Q: How can a small helical protein grip a surface where greasy side chains lie among charged ones and exposed backbone groups? That is the problem at this site on an RNA binding protein from Plasmodium.

The target is: MENKLSRLFPTEPTSSLVKIKNIAPFEGELEIQNFLGHMVDVCLMRVDREKNEAYALVHSNEEASHLLRLYKVILKNMIFLCSNGRDVETEIDIEIFDKDEERTFWRDAKRNNLYFNICCNAQK

The starting minibinder is: SPEEEQIIELARYLAKYMKKAVRKRGRKIVRKAIRKQVRILRDAGFSRETYRIVGRILREGMDQ

This is the structural model for those sequences.
Amino acid sequence: MENKLSRLFPTEPTSSLVKIKNIAPFEGELEIQNFLGHMVDVCLMRVDREKNEAYALVHSNEEASHLLRLYKVILKNMIFLCSNGRDVETEIDIEIFDKDEERTFWRDAKRNNLYFNICCNAQK
Amino acid sequence: SPEEEQIIELARYLAKYMKKAVRKRGRKIVRKAIRKQVRILRDAGFSRETYRIVGRILREGMDQ
């Protein structure tokens, strides 16, 4: 997928912003995008290596919830095998932002002039 | 079902990493994880065809 950037993102909570924790097993943003793309269409994504987290905006709360279900039934058990030698006790975790957390996240993103990778062709 | 199709596709994705996982962690550990994965899918209510296919895909990935 071509790597494109956007400063246009939601100004209100969508209940569709997902946090992926403990992302060190992934070598880069494109790998994370491809990984998530097997489960849901990701609209925007950003990686924060200092916090060891990634943030992905999907199309709806229903799609975010679907992602969590797939995570629980297959990925939680298997994903540590895909790591580059990470401790098996540190597992990738996936959460949906609540509305207050999401509002704060977008506000901070705007204040800090953050850019997001565009992952979905429909956003062009 | 669409969910069962996605689970099978995820298994195909994960299978690409199973040979590397065997090299890093050993066949015994990877085989145990695959057996646990089949049980997880069965206990979650997926069809026998689905969790057997997933197990087969992941095991075949160990030798790819």

A: It has to cover the nonpolar surface without stranding polar groups. In the starting design, the binder's first two helices lie against target Leu70, Val73, Ile74 and Met78, with polar contacts around them. All structures and binding changes here are computer predictions, not laboratory measurements. Each variant is compared with the reference, the best design so far.

Q: True or false: I7W, L14R, M18I and V30M together boost affinity.

A: False; predicted affinity drops sharply, and no reliable complex emerges. In the reference, binder Ile7 rests on target Leu70 and Ile74, and Leu14 on Ile74, Leu75 and Met78. Tryptophan may crowd the first spot, while arginine would bring charge into the second.

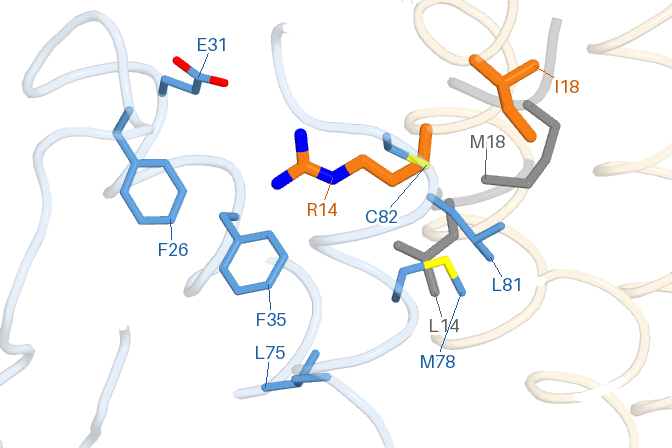
L14R and M18I near target Leu75, Met78 and Leu81, with old side chains gray, new ones orange and target residues blue. Throughout, dashed lines are the polar contacts of just the one model drawn; the text counts only contacts that most of the models share.

Q: What follows from Q6N, I7L, L10F and I40V?

A: Decline, predicted to be steep, with the binder's placement uncertain. Its Gln6 normally hydrogen-bonds to target His66 and the Met39 backbone, which shorter asparagine may not reach. Phenylalanine may also overfill Leu10's space among target His38, Met39, Leu70 and Ile74.

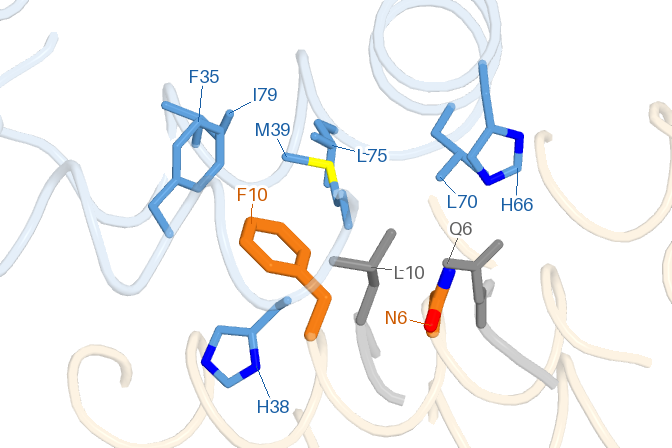
L10F and Q6N near target His38, Met39, His66 and Leu70.

Q: Are E3H, Q6I, R25F and A44G worth making?

A: Probably not; binding is predicted to fall a long way. No dependable structure results, but these side chains are poorly equipped to keep binder Glu3's salt bridge to target Arg69, Gln6's hydrogen bonds, or Arg25's bonds to target Ser83 and the Phe80 backbone.

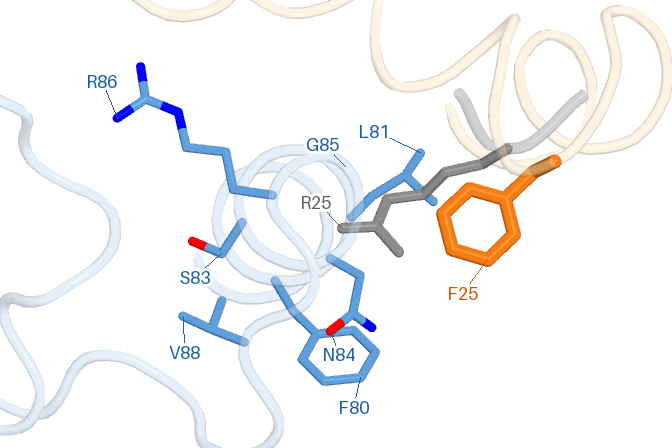
R25F near target Phe80, Leu81 and Ser83.

Q: Would K20T, A21G, K24P and I34V damage the interface?

A: Yes, predicted binding suffers badly, leaving the pose unresolved. Of these binder residues only Ala21 has a firm contact, with target Leu81, so contacts explain little. Glycine and proline may instead destabilize the first helix.

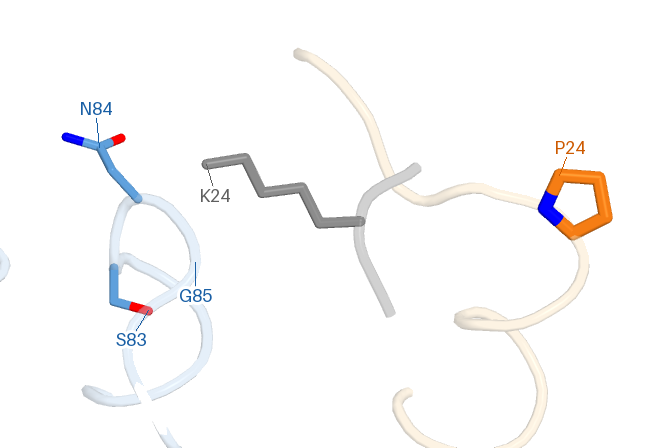
K24P, laid onto the reference pose, near target Ser83, Asn84 and Gly85.

Q: True or false: E3K, K20R, K36L and Q37Y raise affinity.

A: False; predicted affinity plunges, and the binder finds no clear seat. Lysine at position 3 would face target Arg69 with a like charge. Tyrosine may be too bulky to replace binder Gln37, which fits against target Ile74 and Met78 and hydrogen-bonds to Asn77 and the Val73 backbone.

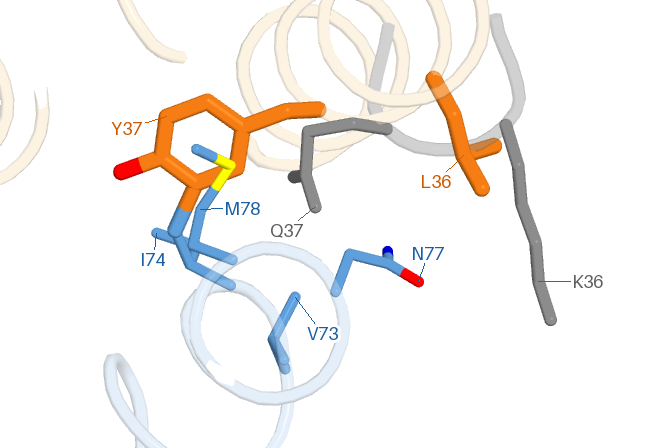
Q37Y and K36L near target Val73, Ile74, Asn77 and Met78.

Q: What is the verdict on Y17N, Q37T, L41Q and F46I?

A: Improvement, by prediction, so this becomes the reference. Binder Thr37 gives up glutamine's hydrogen bonds but still touches target Ile74 and Met78. Gln41 takes over the bond to the Val73 backbone while covering that residue as leucine did. Asn17 keeps contact with target Cys82, and Ile46 leaves Val73 and only grazes Arg69. The relocated hydrogen bond may suit the site better, though no replacement can be credited alone.

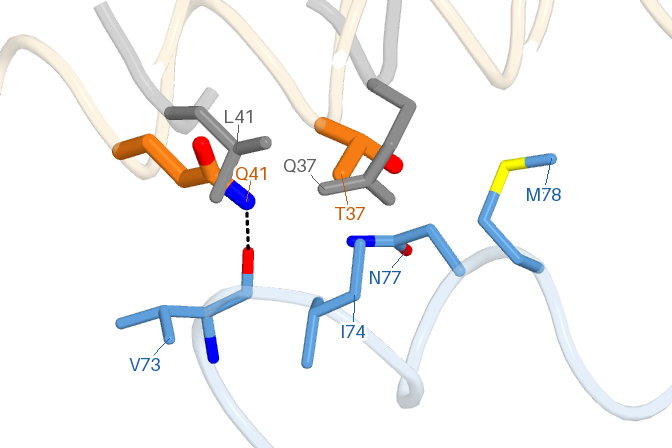
Q37T and L41Q near target Val73, Ile74, Asn77 and Met78.

Q: How about I7V, L14I, K36D and T37Q: worth it?

A: Probably not; a large loss of binding is predicted. Restored Gln37 bonds to the backbone of target Val73 and Ile74, but binder Gln41 loses its bond, suggesting that the glutamines compete. Nonpolar contact thins too: Val7 only brushes the target, and Ile14 loses target Ile74 and Ile79. Asp36 hardly reaches target Asn77.

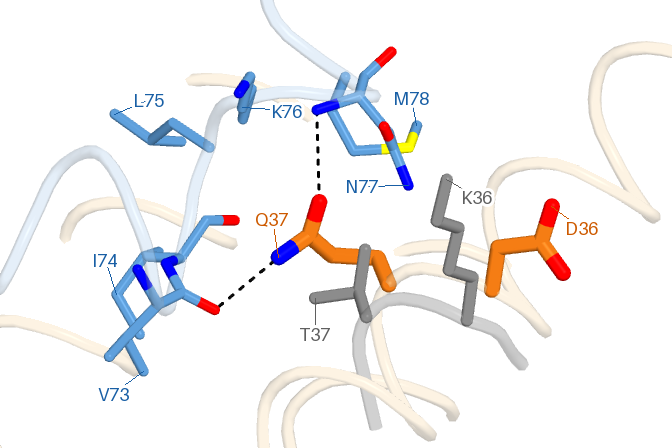
T37Q and K36D near target Val73, Ile74, Asn77 and Met78.

Q: Can you tell me whether E3A, A11S, I40V and V54L harm the interface?

A: Yes, predicted binding weakens greatly, with no trustworthy pose. Alanine cannot form binder Glu3's salt bridge to target Arg69, and valine may shorten Ile40's reach toward target Val73. Binder positions 11 and 54 only skim target Ile74.

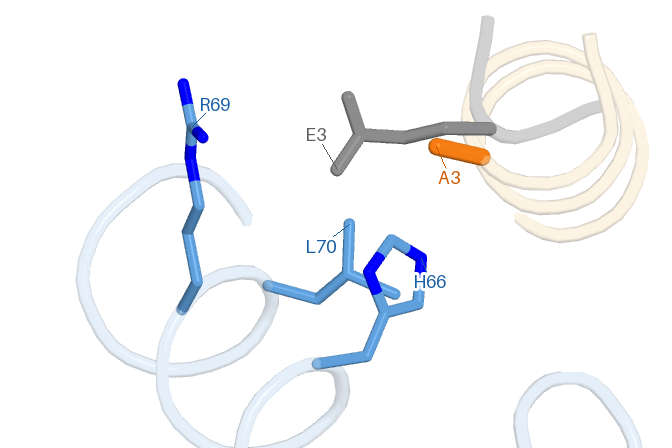
E3A near target His66, Arg69 and Leu70.

Q: True or false: L10Y, K24A, V30R and A44K strengthen binding.

A: False; predicted affinity goes far down, and the complex is ill defined. Tyrosine puts a large ring and a hydroxyl where binder Leu10 nestles against target Met39, Leu70 and Ile74, again suggesting crowding. Alanine also removes Lys24's hydrogen bond to the target Ser83 backbone.

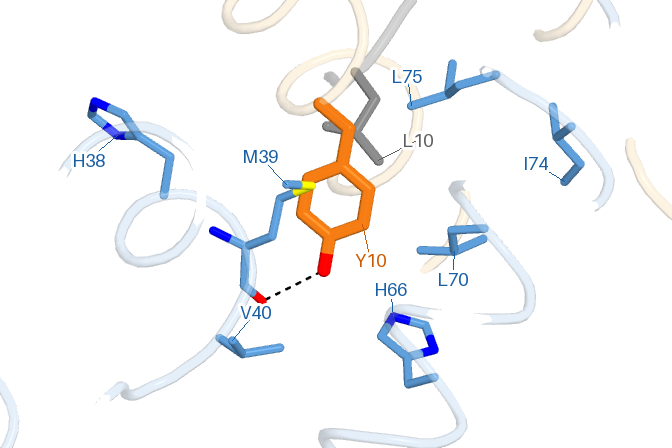
L10Y near target His38, Met39, Leu70 and Ile74.

Q: Can you sum up E3Q, M18P, K36A and I46V?

A: Decline, a large predicted one, without a credible complex. Glutamine keeps binder Glu3's shape but not its charge attraction to target Arg69. Proline may kink the helix where Met18 meets target Met78, and alanine removes the side chain lying along target Asn77.

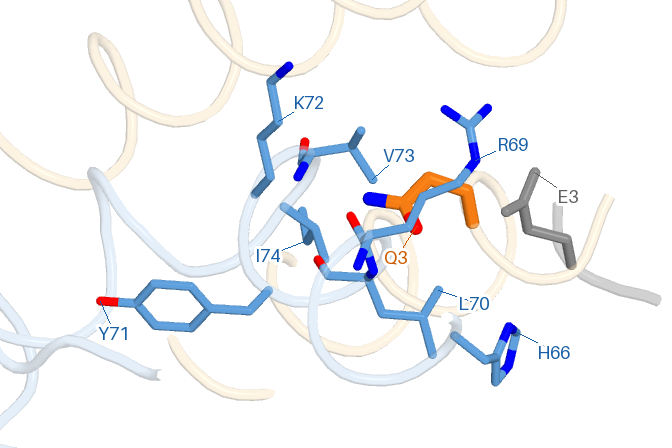
E3Q, laid onto the reference pose, near target His66, Arg69 and Leu70.

Q: Would Q6F, K20Y, T37V and Q41F pay off?

A: Probably not; much weaker binding is predicted, with no settled arrangement. Binder Gln6 bonds to target His66 and the Met39 backbone, and Gln41 to the Val73 backbone. Phenylalanine side chains can do neither job, so those target groups may be covered without partners.

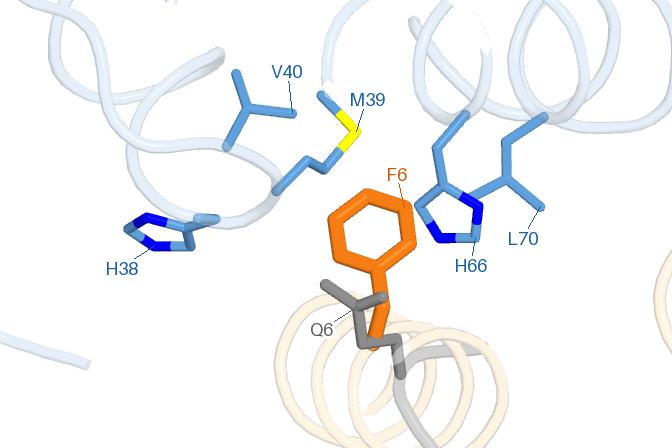
Q6F near target His38, Met39, His66 and Leu70.

Q: Do I7T, L10I, N17P and A33S hurt the interface?

A: Yes, severely in the prediction, which yields no firm pose. Threonine makes binder position 7 smaller and more polar against target Leu70 and Val73, and proline could disrupt the helix beside target Cys82. The part played by L10I cannot be separated from these.

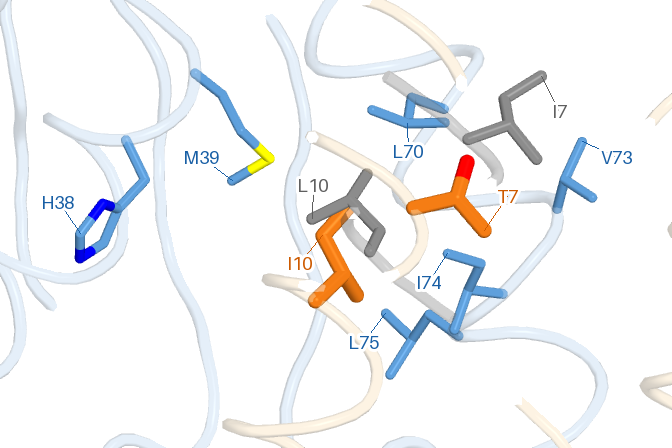
L10I and I7T near target Met39, Leu70, Val73 and Ile74.

Q: True or false: L10I, K16Q, M18A and K19A increase affinity.

A: True, predicted affinity rises, and this becomes the reference. Binder Ile10 keeps target His38 and Ile74, trading Met39 and Leu70 for Leu75. Ala18 gives up target Met78, and positions 16 and 19 make no lasting contact. Meanwhile binder Gln6 gains a bond to the target His38 backbone, Asn17 gains one to the Leu81 backbone, and Leu14 reaches Leu81. Some contacts disappear, including Lys24's bond to target Ser83. The first helix seems to reseat, perhaps helped by smaller Ala18. Since L10I also appeared in the previous variant, it evidently guarantees nothing alone.

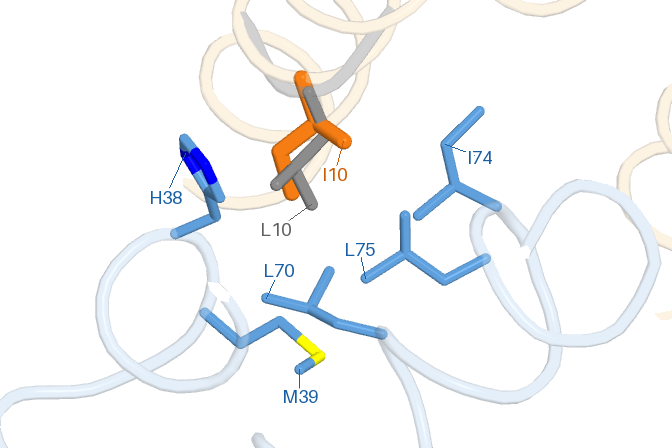
L10I near target His38, Met39, Leu70, Ile74 and Leu75.

Q: What verdict describes E3D, A21K, I34Y and T37F?

A: Decline, predicted to be large, with the pose in doubt. Aspartate keeps binder Glu3's charge but may fall short of target Arg69. The other replacements add bulk where Ala21 meets target Phe80 and where Ile34 and Thr37 face Met78, possibly holding the proteins apart.

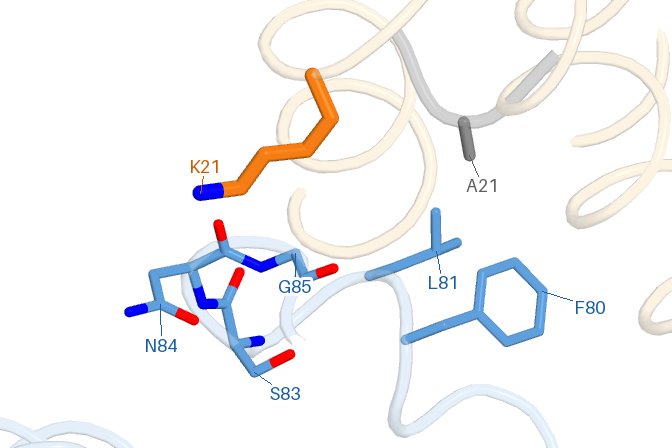
A21K, laid onto the reference pose, near target Phe80, Leu81 and Ser83.

Q: Is there any value in L14K, N17Q, A18V and I34T?

A: Probably not; predicted binding falls steeply, and no convincing complex forms. Lysine would bury a charge where binder Leu14 contacts target Ile74, Leu75, Met78 and Leu81. Longer glutamine may also misplace the amide that Asn17 offers to the Leu81 backbone.

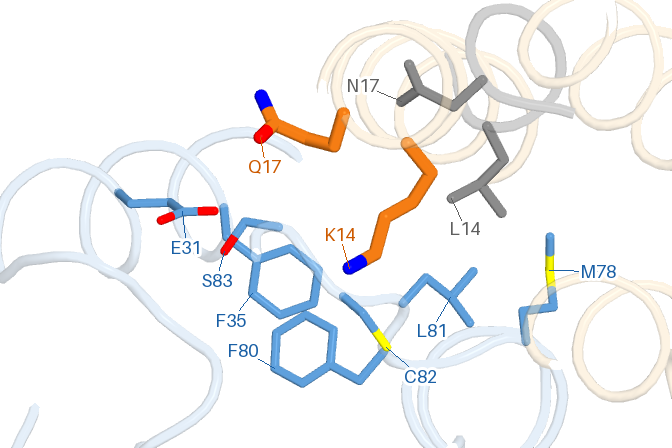
L14K and N17Q near target Phe35, Met78, Leu81 and Cys82.

Q: Could you tell me whether I29V, I40A, Y51R and I53E damage the interface?

A: No, predicted binding holds about level, so the reference stays. Binder positions 29, 51 and 53 have no sustained target contact before or after. Ala40 only grazes target Lys72, where Ile40 rested, suggesting that this contact matters little.

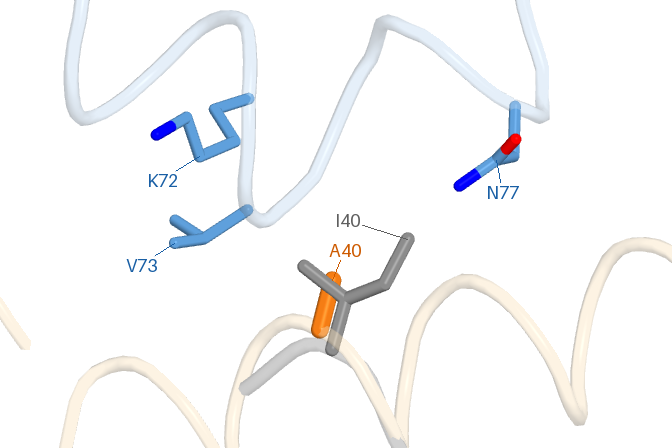
I40A near target Lys72, Val73 and Asn77.

Q: True or false: E3W, Q6V, K24Y and Q41M improve affinity.

A: False; predicted affinity drops heavily. Binder Trp3 spreads over target His66, Arg69 and Leu70, Tyr24 meets Gly85, and Met41 covers Val73 and Ile74. But the salt bridge disappears, along with the hydrogen bonds of Gln6 and Gln41. Added nonpolar contact apparently cannot compensate.

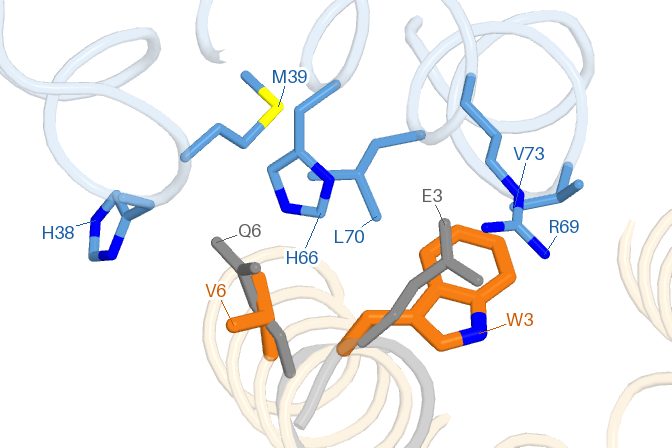
Q6V and E3W near target His38, Met39, His66 and Arg69.

Q: How do L14F, R25T, K36Q and Q41F fare?

A: Decline, and a severe predicted one, with no reliable placement. Phenylalanine may not fit binder Leu14's space by target Leu75 and Met78, and it cannot replace Gln41's hydrogen bond. Threonine would probably lose Arg25's reach to target Phe80.

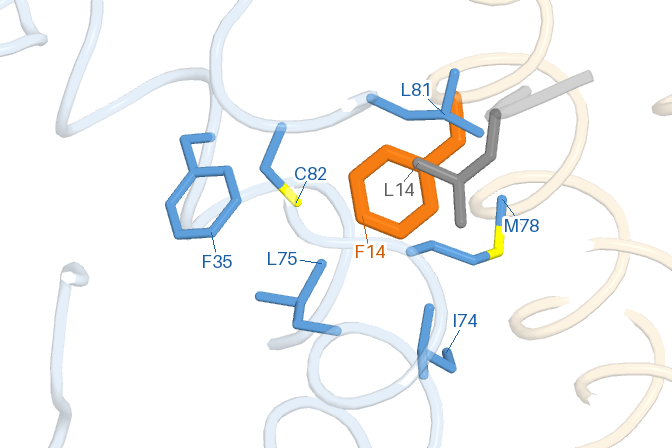
L14F near target Ile74, Leu75, Met78 and Leu81.

Q: Are E3F, Q6S, N17Q and K24E worth trying?

A: Probably not; binding is predicted to fall. Binder Phe3 lies against target Arg69, Leu70 and Val73 but forms no salt bridge. Ser6 and Gln17 keep touching target Leu70 and Leu81, respectively, yet lose the hydrogen bonds, which suggests that polar side chains need the right length. Glu24 remains peripheral.

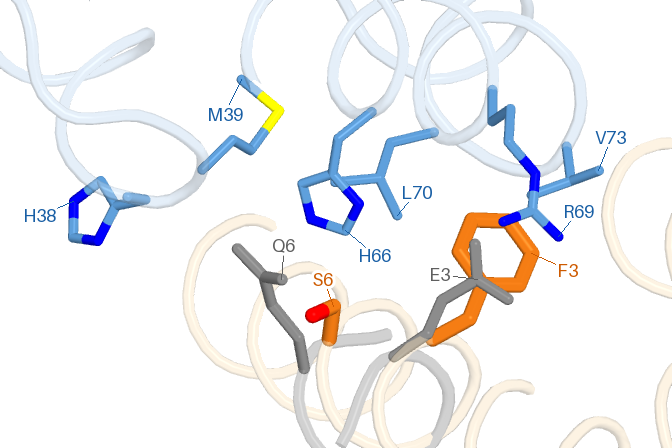
E3F and Q6S near target His38, Met39, His66 and Arg69.

Q: Which design is best overall?

A: The one combining Y17N, Q37T, L41Q and F46I with L10I, K16Q, M18A and K19A. It is predicted to bind far better than the start, with a confidently modelled interface.

Its sequence is: SPEEEQIIEIARYLAQNAAKAVRKRGRKIVRKAIRKTVRIQRDAGISRETYRIVGRILREGMDQ

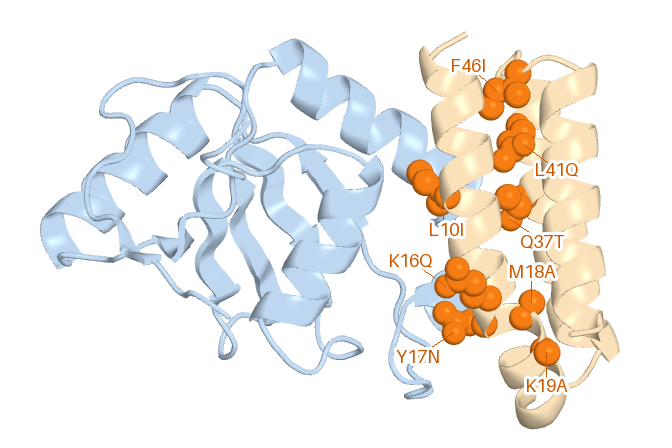
The whole final complex, with the target pale blue, the binder pale orange and side chains that differ from the start as orange spheres.

Q: What does this target want from a binder?

A: The predictions favor medium-sized aliphatic side chains at binder positions 7, 10 and 14, covering target Leu70, Val73, Ile74, Leu75, Met78 and Leu81. Compact Thr37 and alanines at 18 and 21 fit alongside, while long Arg25 and Lys36 reach target Phe80 and Asn77.

They also favor well-placed polar partners: binder Glu3 for target Arg69, Gln6 for His66 and the His38 and Met39 backbone, Asn17 for the Leu81 backbone, and Gln41 for the Val73 backbone. Binder positions 29, 40, 51 and 53 appear more forgiving.

Because replacements came in groups, each preference is an inference. The pattern argues against rings or charges in the nonpolar center, prolines within the first helix, and changing the length of those polar side chains or trading them for greasy ones.